# Nanobody mutations at an interface with RimI

The target is ribosomal protein S18 acetylase RimI from Roseobacteraceae.

Target sequence: MQNMATTAHPVRIRRAERGDAPALLRMVAALAEHHGDIATLTPRALERDLFGPSACASALLALNGTDAVGYAVLSSSPRLHSGRRVMEVHHLFVDSAHRGTGVGRRLMAAAVVEARRQDCGELEVGTDAENARAQAIYGSLGFAPRSPRGPRFALSLPAAGTLPEGWI

Starting nanobody, numbered sequentially along the chain: EVQLVESGGGVVQPGRSLRLSCAASGFTFEYYLMSWVRQAPGKGLEWIGDILFPGFIFYNPSLKSLVTISRDDSTNTLYLQMNSLRAEDTAIYYCAKNNQYDPGLLDLWGKGTLVTVSS

Every structure and binding outcome described here is predicted by computation, not measured.

## Design 1: F56L, G104Q, D107H

In the binder's CDR2, Phe56 lies against target Met108, Ala109, Val112 and Leu141, while Gly104 and Asp107 in CDR3 only graze RimI. What happens when all three change?

Result: The design ranks worse, and the start remains the incumbent. Leu56 reaches only target Arg105 and Ala109, and a neighboring backbone hydrogen bond and some CDR3 packing disappear. Losing the ring may matter, but its effect is not isolated.

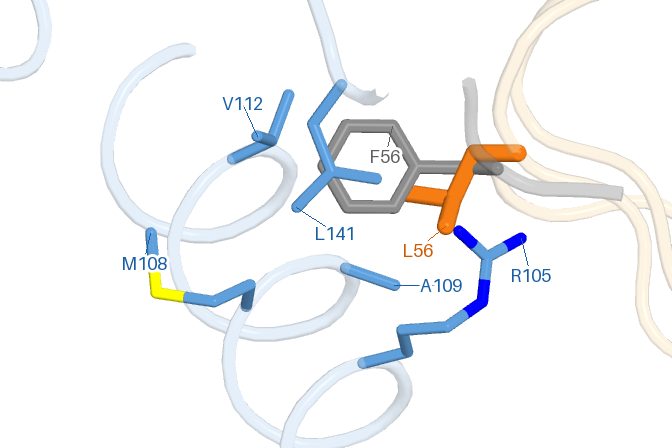
F56L beside target Arg105, Met108, Ala109, Val112 and Leu141, with the old side chain gray, the new one orange and target residues blue. Only one of the repeated predictions is pictured each time, with dashes for its possible hydrogen bonds; some don't hold up in repeat predictions, and the text doesn't count them.

## Design 2: P54F, F58A, L106Y

Binder Phe58 in CDR2 rests on Arg105, Arg106 and Ala109 of a target helix. Binder Pro54 has no lasting contact, and Leu106 skims RimI's N-terminus. How does redistributing the aromatic rings fare?

Result: Predicted affinity decreases sharply. No reliable binding pose emerges. Removing the Phe58 ring is a plausible cause, though either new ring could contribute.

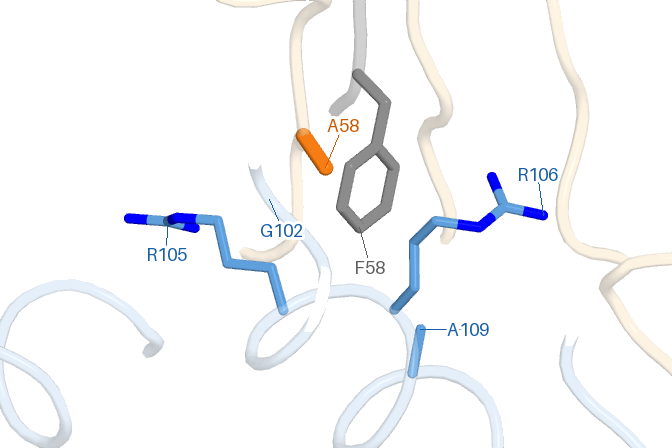
F58A with target Gly102, Arg105, Arg106 and Ala109.

## Design 3: F58K

What if only binder Phe58 changes, putting lysine beside target Arg105 and Arg106?

Result: This is a far poorer predicted binder, with no dependable placement. An aromatic face can lie along arginine side chains, whereas lysine probably sacrifices that packing and adds charge repulsion.

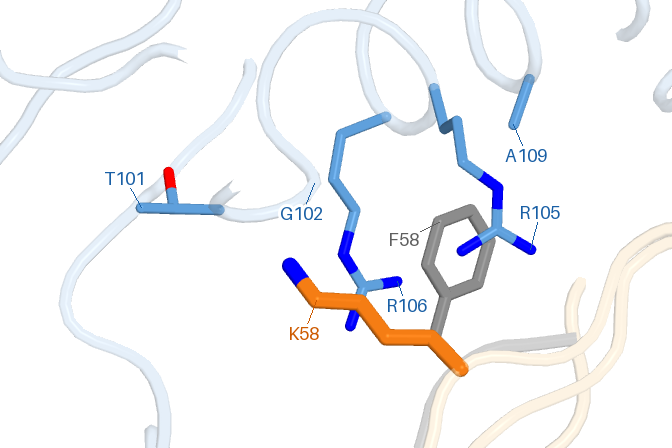
F58K laid onto the incumbent's pose, near target Arg105, Arg106 and Ala109.

## Design 4: Y31N

Tyr31 in the binder's CDR1 only brushes target Val113 and Arg116. What does a smaller, polar residue do here?

Result: The design ranks far worse, and its pose is uncertain. Tyrosine's light contacts do not explain so large an effect.

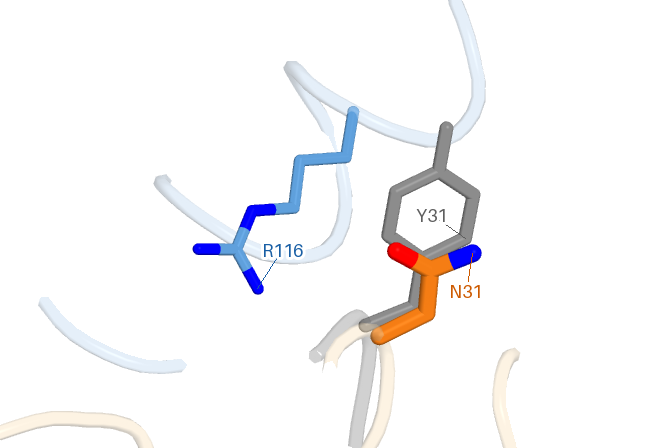
Y31N next to target Arg116.

## Design 5: L52S, F58D, D107E

Binder Leu52 in CDR2 covers target Ala109, Val112 and Val113, along the helix that Phe58 touches. Binder Asp107 grazes target Gln2. How do a serine and two acidic replacements compare?

Result: The modelled interface deteriorates severely, leaving no trustworthy pose. Stripping hydrophobic cover from the helix is the likely reason, and nearby arginines do not appear to make aspartate a substitute for Phe58. The individual effects cannot be separated.

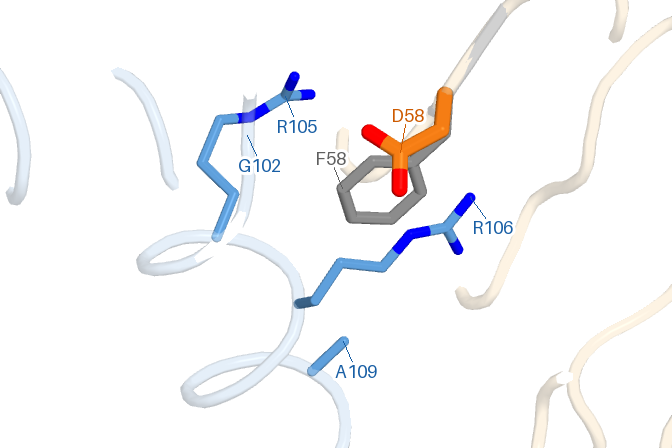
F58D laid onto the incumbent's pose, facing target Arg105, Arg106 and Ala109.

## Design 6: D107Y

Binder Asp107 has only its faint contact with target Gln2. What follows from placing tyrosine there?

Result: Predicted affinity decreases greatly, and the binder cannot be placed with confidence. The contacts offer no explanation, although aspartate might help shape CDR3.

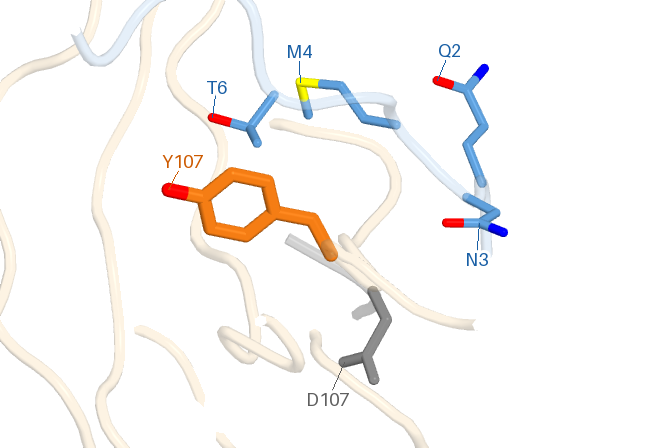
D107Y with target Gln2, Asn3, Met4 and Thr6.

## Design 7: G55Q

Gly55 in the binder's CDR2 hydrogen-bonds through its backbone to target Arg105. What does adding a side chain do?

Result: The design ranks better and becomes the incumbent, so G55Q carries forward. Gln55 keeps the bond and reaches target Leu141, while binder Phe53 gains contact with target Arg116. The broader CDR2 footprint probably accounts for the gain.

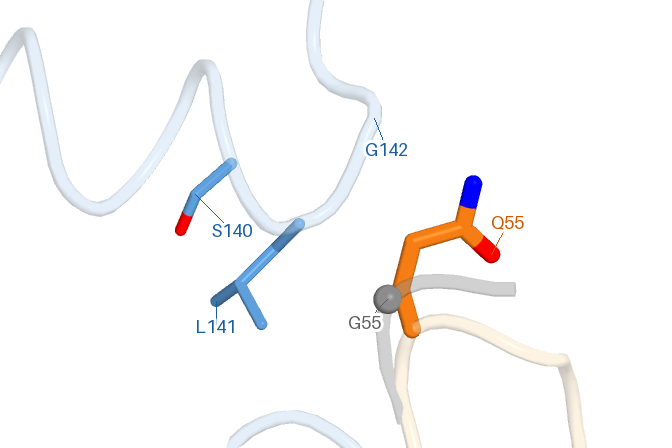
G55Q beside target Ser140, Leu141 and Gly142.

## Design 8: Y101E

Tyr101 in the binder's CDR3 nestles among target Ile13, Arg14, Leu60, Ala110 and Val113. How does glutamate fare in its place?

Result: It makes a much poorer predicted binder. Glu101 touches target Arg15 instead, and binder Asp102 and Pro103 lose contacts, despite gains further along the loop. A charged group seems ill suited to the largely nonpolar patch that tyrosine covers.

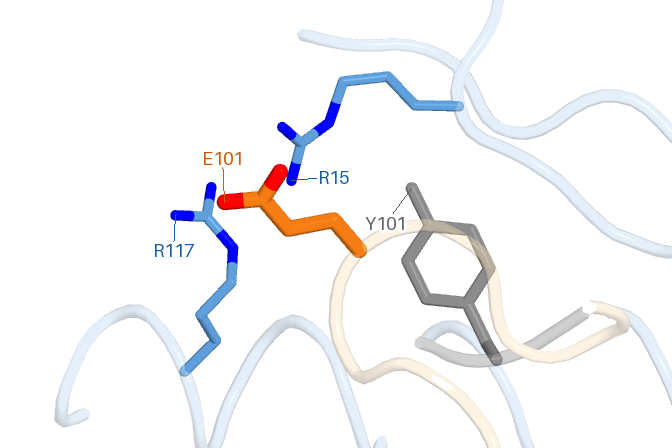
Y101E with target Arg15 and Arg117, the old binder laid onto the new pose.

## Design 9: D102N

Binder Asp102 forms a salt bridge with target Arg12 and a hydrogen bond to the backbone of Ile13. What if its size stays but its charge goes?

Result: The design ranks far worse, with no convincing pose. Because asparagine is so similar in shape, the charge pairing is probably what matters.

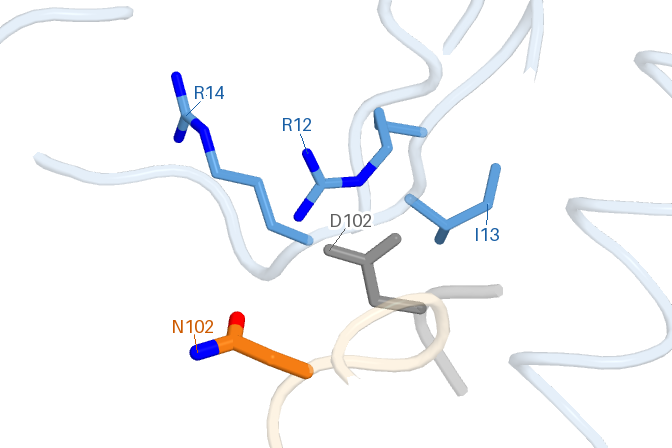
D102N laid onto the incumbent's pose, alongside target Arg12, Ile13 and Arg14.

## Design 10: F58Y, P103H, L106V

Binder Phe58 sits on the target helix, Pro103 meets target His9, Ile13 and Arg106, and binder Leu106 skims target Thr7. What is the combined effect of replacing them?

Result: Predicted affinity is essentially unchanged, and the incumbent stays. The pose shifts, with Tyr58 hydrogen-bonding to the backbone of target Thr101 and Gly102. His103 and Val106 make backbone-to-backbone bonds with target Ile13 and Thr6, respectively. Packing lost at binder Tyr31 and Tyr101 may offset these gains.

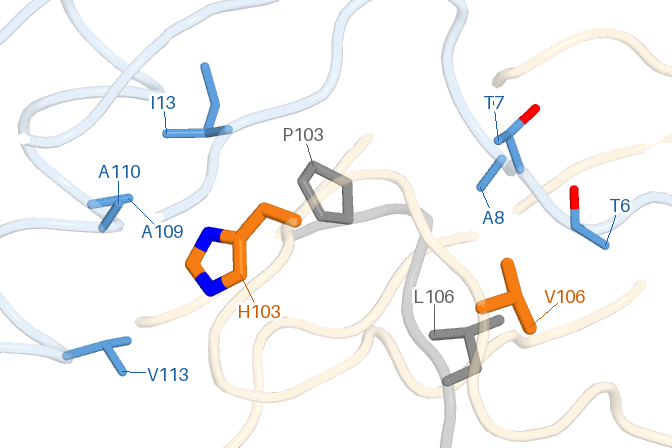
P103H and L106V among target Thr6, Thr7, Ala8, Ile13, Ala110 and Val113.

## Design 11: F58Y

Binder Phe58 still lies against target Arg105, Arg106 and Ala109. How does tyrosine behave here on its own?

Result: The modelled interface deteriorates badly, and no pose is reliable. The added hydroxyl may fit only when accompanying mutations shift the binder, as in Design 10.

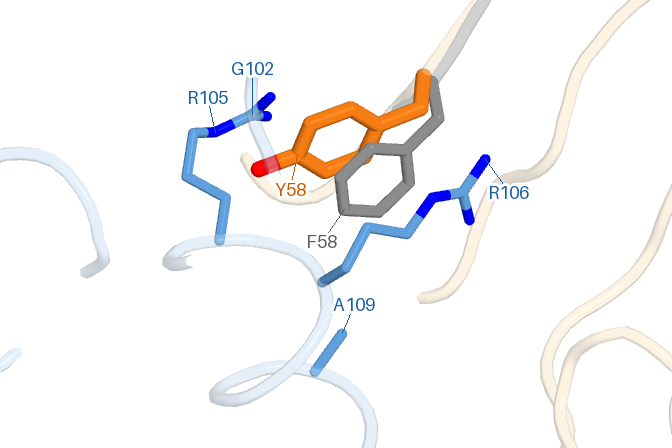
F58Y laid onto the incumbent's pose, with target Gly102, Arg105, Arg106 and Ala109.

## Design 12: E30S, Q100G, Y101D

The backbone of binder Glu30 bonds to target Arg116. Binder Gln100 grazes target Val113, and Tyr101 covers the patch around target Ile13. What do three smaller residues do?

Result: This is a far poorer predicted binder, and its placement is unclear. An acid at position 101 echoes Design 8, though glycine could also loosen CDR3, and no single mutation can be blamed.

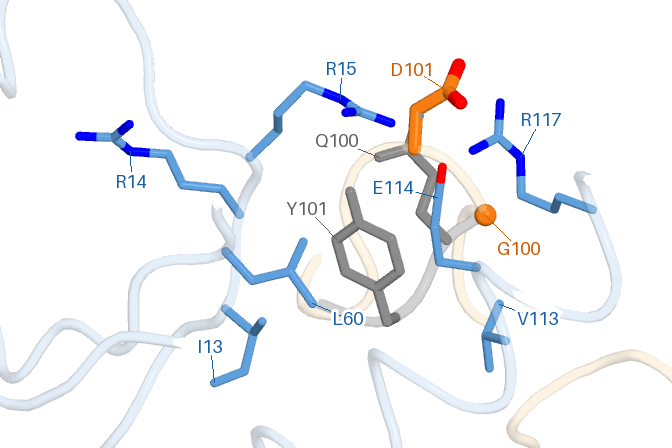
Y101D and Q100G laid onto the incumbent's pose, near target Ile13, Arg14, Leu60, Val113 and Arg117.

## Design 13: G104L

Binder Gly104 lightly touches target Thr7 and Arg12. What happens when leucine takes its place?

Result: Predicted affinity decreases steeply, without a credible pose. The loop may need glycine's small size or backbone freedom.

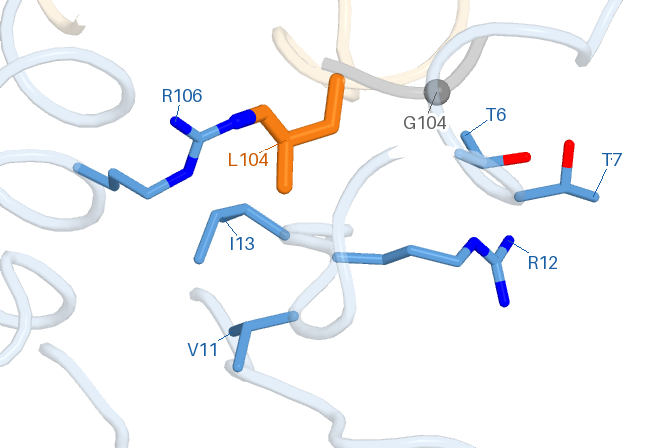
G104L among target Thr6, Thr7, Val11, Arg12, Ile13 and Arg106.

## Design 14: P103L

Binder Pro103 contacts target His9, Ile13 and Arg106. How does leucine compare at this CDR3 position?

Result: The modelled interface improves, and P103L joins G55Q in the incumbent. In a shifted pose, Leu103 covers target Ile13, Ala110 and Val113, while binder Tyr101 moves to target Arg117. The backbones of Leu103 and Gly104 bond to those of target Ile13 and Ala8, respectively. Unlike proline, leucine has a backbone NH to donate. Histidine also bonds to Ile13 in Design 10, so leucine's nonpolar fit may be part of the benefit.

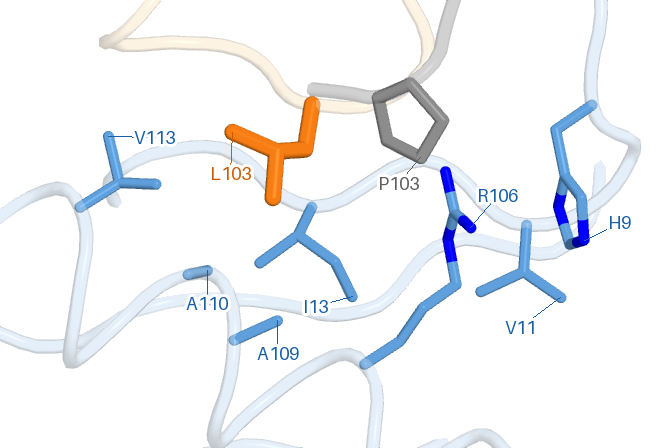
P103L with target His9, Ile13, Arg106, Ala110 and Val113.

## Design 15: N98D

Asn98 in the binder's CDR3 makes no persistent contact with RimI. Does a negative charge here matter?

Result: The design ranks worse. Asp98 also stays clear of the target, but binder Phe53 loses target Arg116, suggesting an indirect effect on the loops.

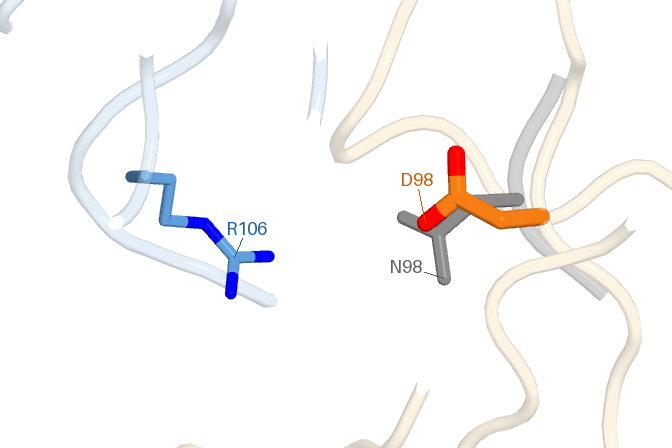
N98D shown with target Arg106.

## Design 16: Q55W, I57Y, L105N

Binder Gln55 and Ile57 both bond through their backbones to target Arg105, and Gln55 also touches Leu141. Binder Leu105 rests on target Ala5 and Thr6. What comes of two aromatics and an asparagine?

Result: Predicted affinity increases, and all three mutations enter the incumbent. Trp55 lies against target Leu141 and Gly142, bonding to the Leu141 backbone instead of Arg105. Tyr57 keeps its backbone bond, Asn105 has no stable contact, and the bond to target Ala8 disappears. Tryptophan's broad ring and NH donor may outweigh the losses, but it is not tested alone.

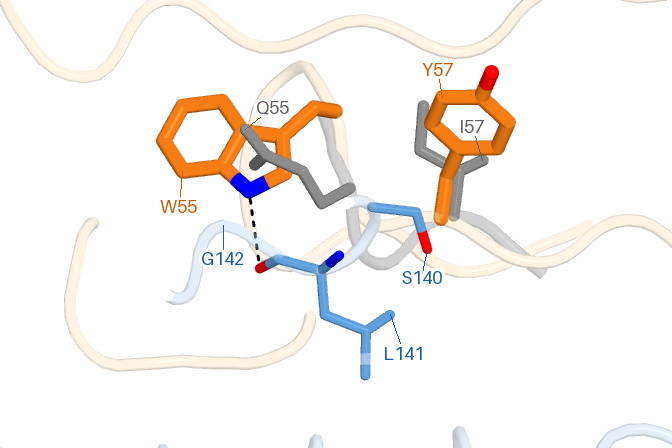
Q55W and I57Y with target Ser140, Leu141 and Gly142.

## Design 17: Y31E

Binder Tyr31 now leans on target Arg116. What does offering that arginine an opposite charge do?

Result: The design ranks far worse. Glu31 forms no salt bridge and only brushes target Val113 and Arg116, while binder Trp55 loses target Gly142. Together with Y31N, this suggests that the position needs tyrosine's bulk or ring.

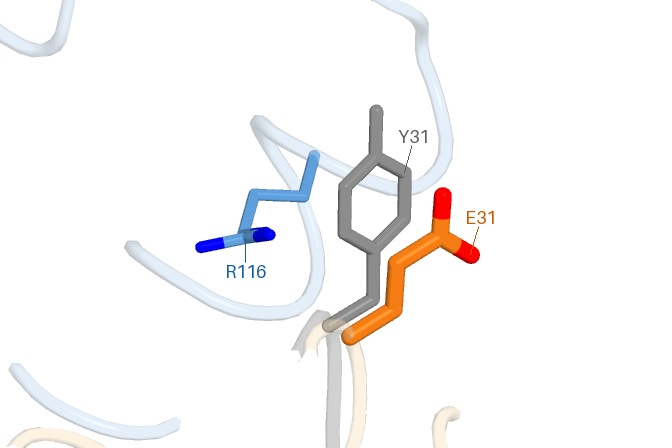
Y31E next to target Arg116.

## What this target wants from a binder

The best overall is Design 16, a far better predicted binder than the start, with a confidently modelled interface. It carries G55W, I57Y, P103L and L105N.

Final sequence: EVQLVESGGGVVQPGRSLRLSCAASGFTFEYYLMSWVRQAPGKGLEWIGDILFPWFYFYNPSLKSLVTISRDDSTNTLYLQMNSLRAEDTAIYYCAKNNQYDLGNLDLWGKGTLVTVSS

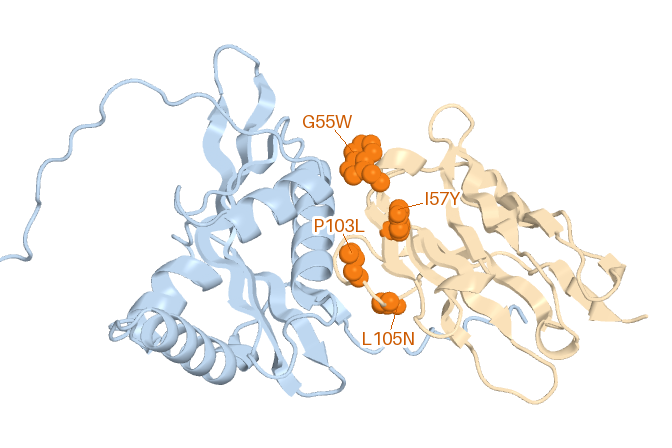
The final complex, with the target pale blue, the binder pale orange and side chains that differ from the start as orange spheres.

The predictions favor hydrophobic and aromatic cover along the target helix from Arg105 to Arg117. Binder Leu52, Phe53, Phe56 and Phe58 supply most of it, with Tyr31 and Tyr101 against the arginines at the far end. They also favor a side chain at binder position 55 that reaches target Leu141, and a nonpolar residue at 103 whose backbone can pair with target Ile13.

Acids suit specific sites in the models: binder Asp102 pairs with target Arg12, and binder Asp50, never varied, with target Arg106. The predictions disfavor neutralizing Asp102 or trading interface rings for charges, even beside arginines, and Phe58 does not tolerate even tyrosine as a lone change. They also favor keeping binder Asn98, Gly104 and Asp107, so sparse contact does not mean that a position is free to change.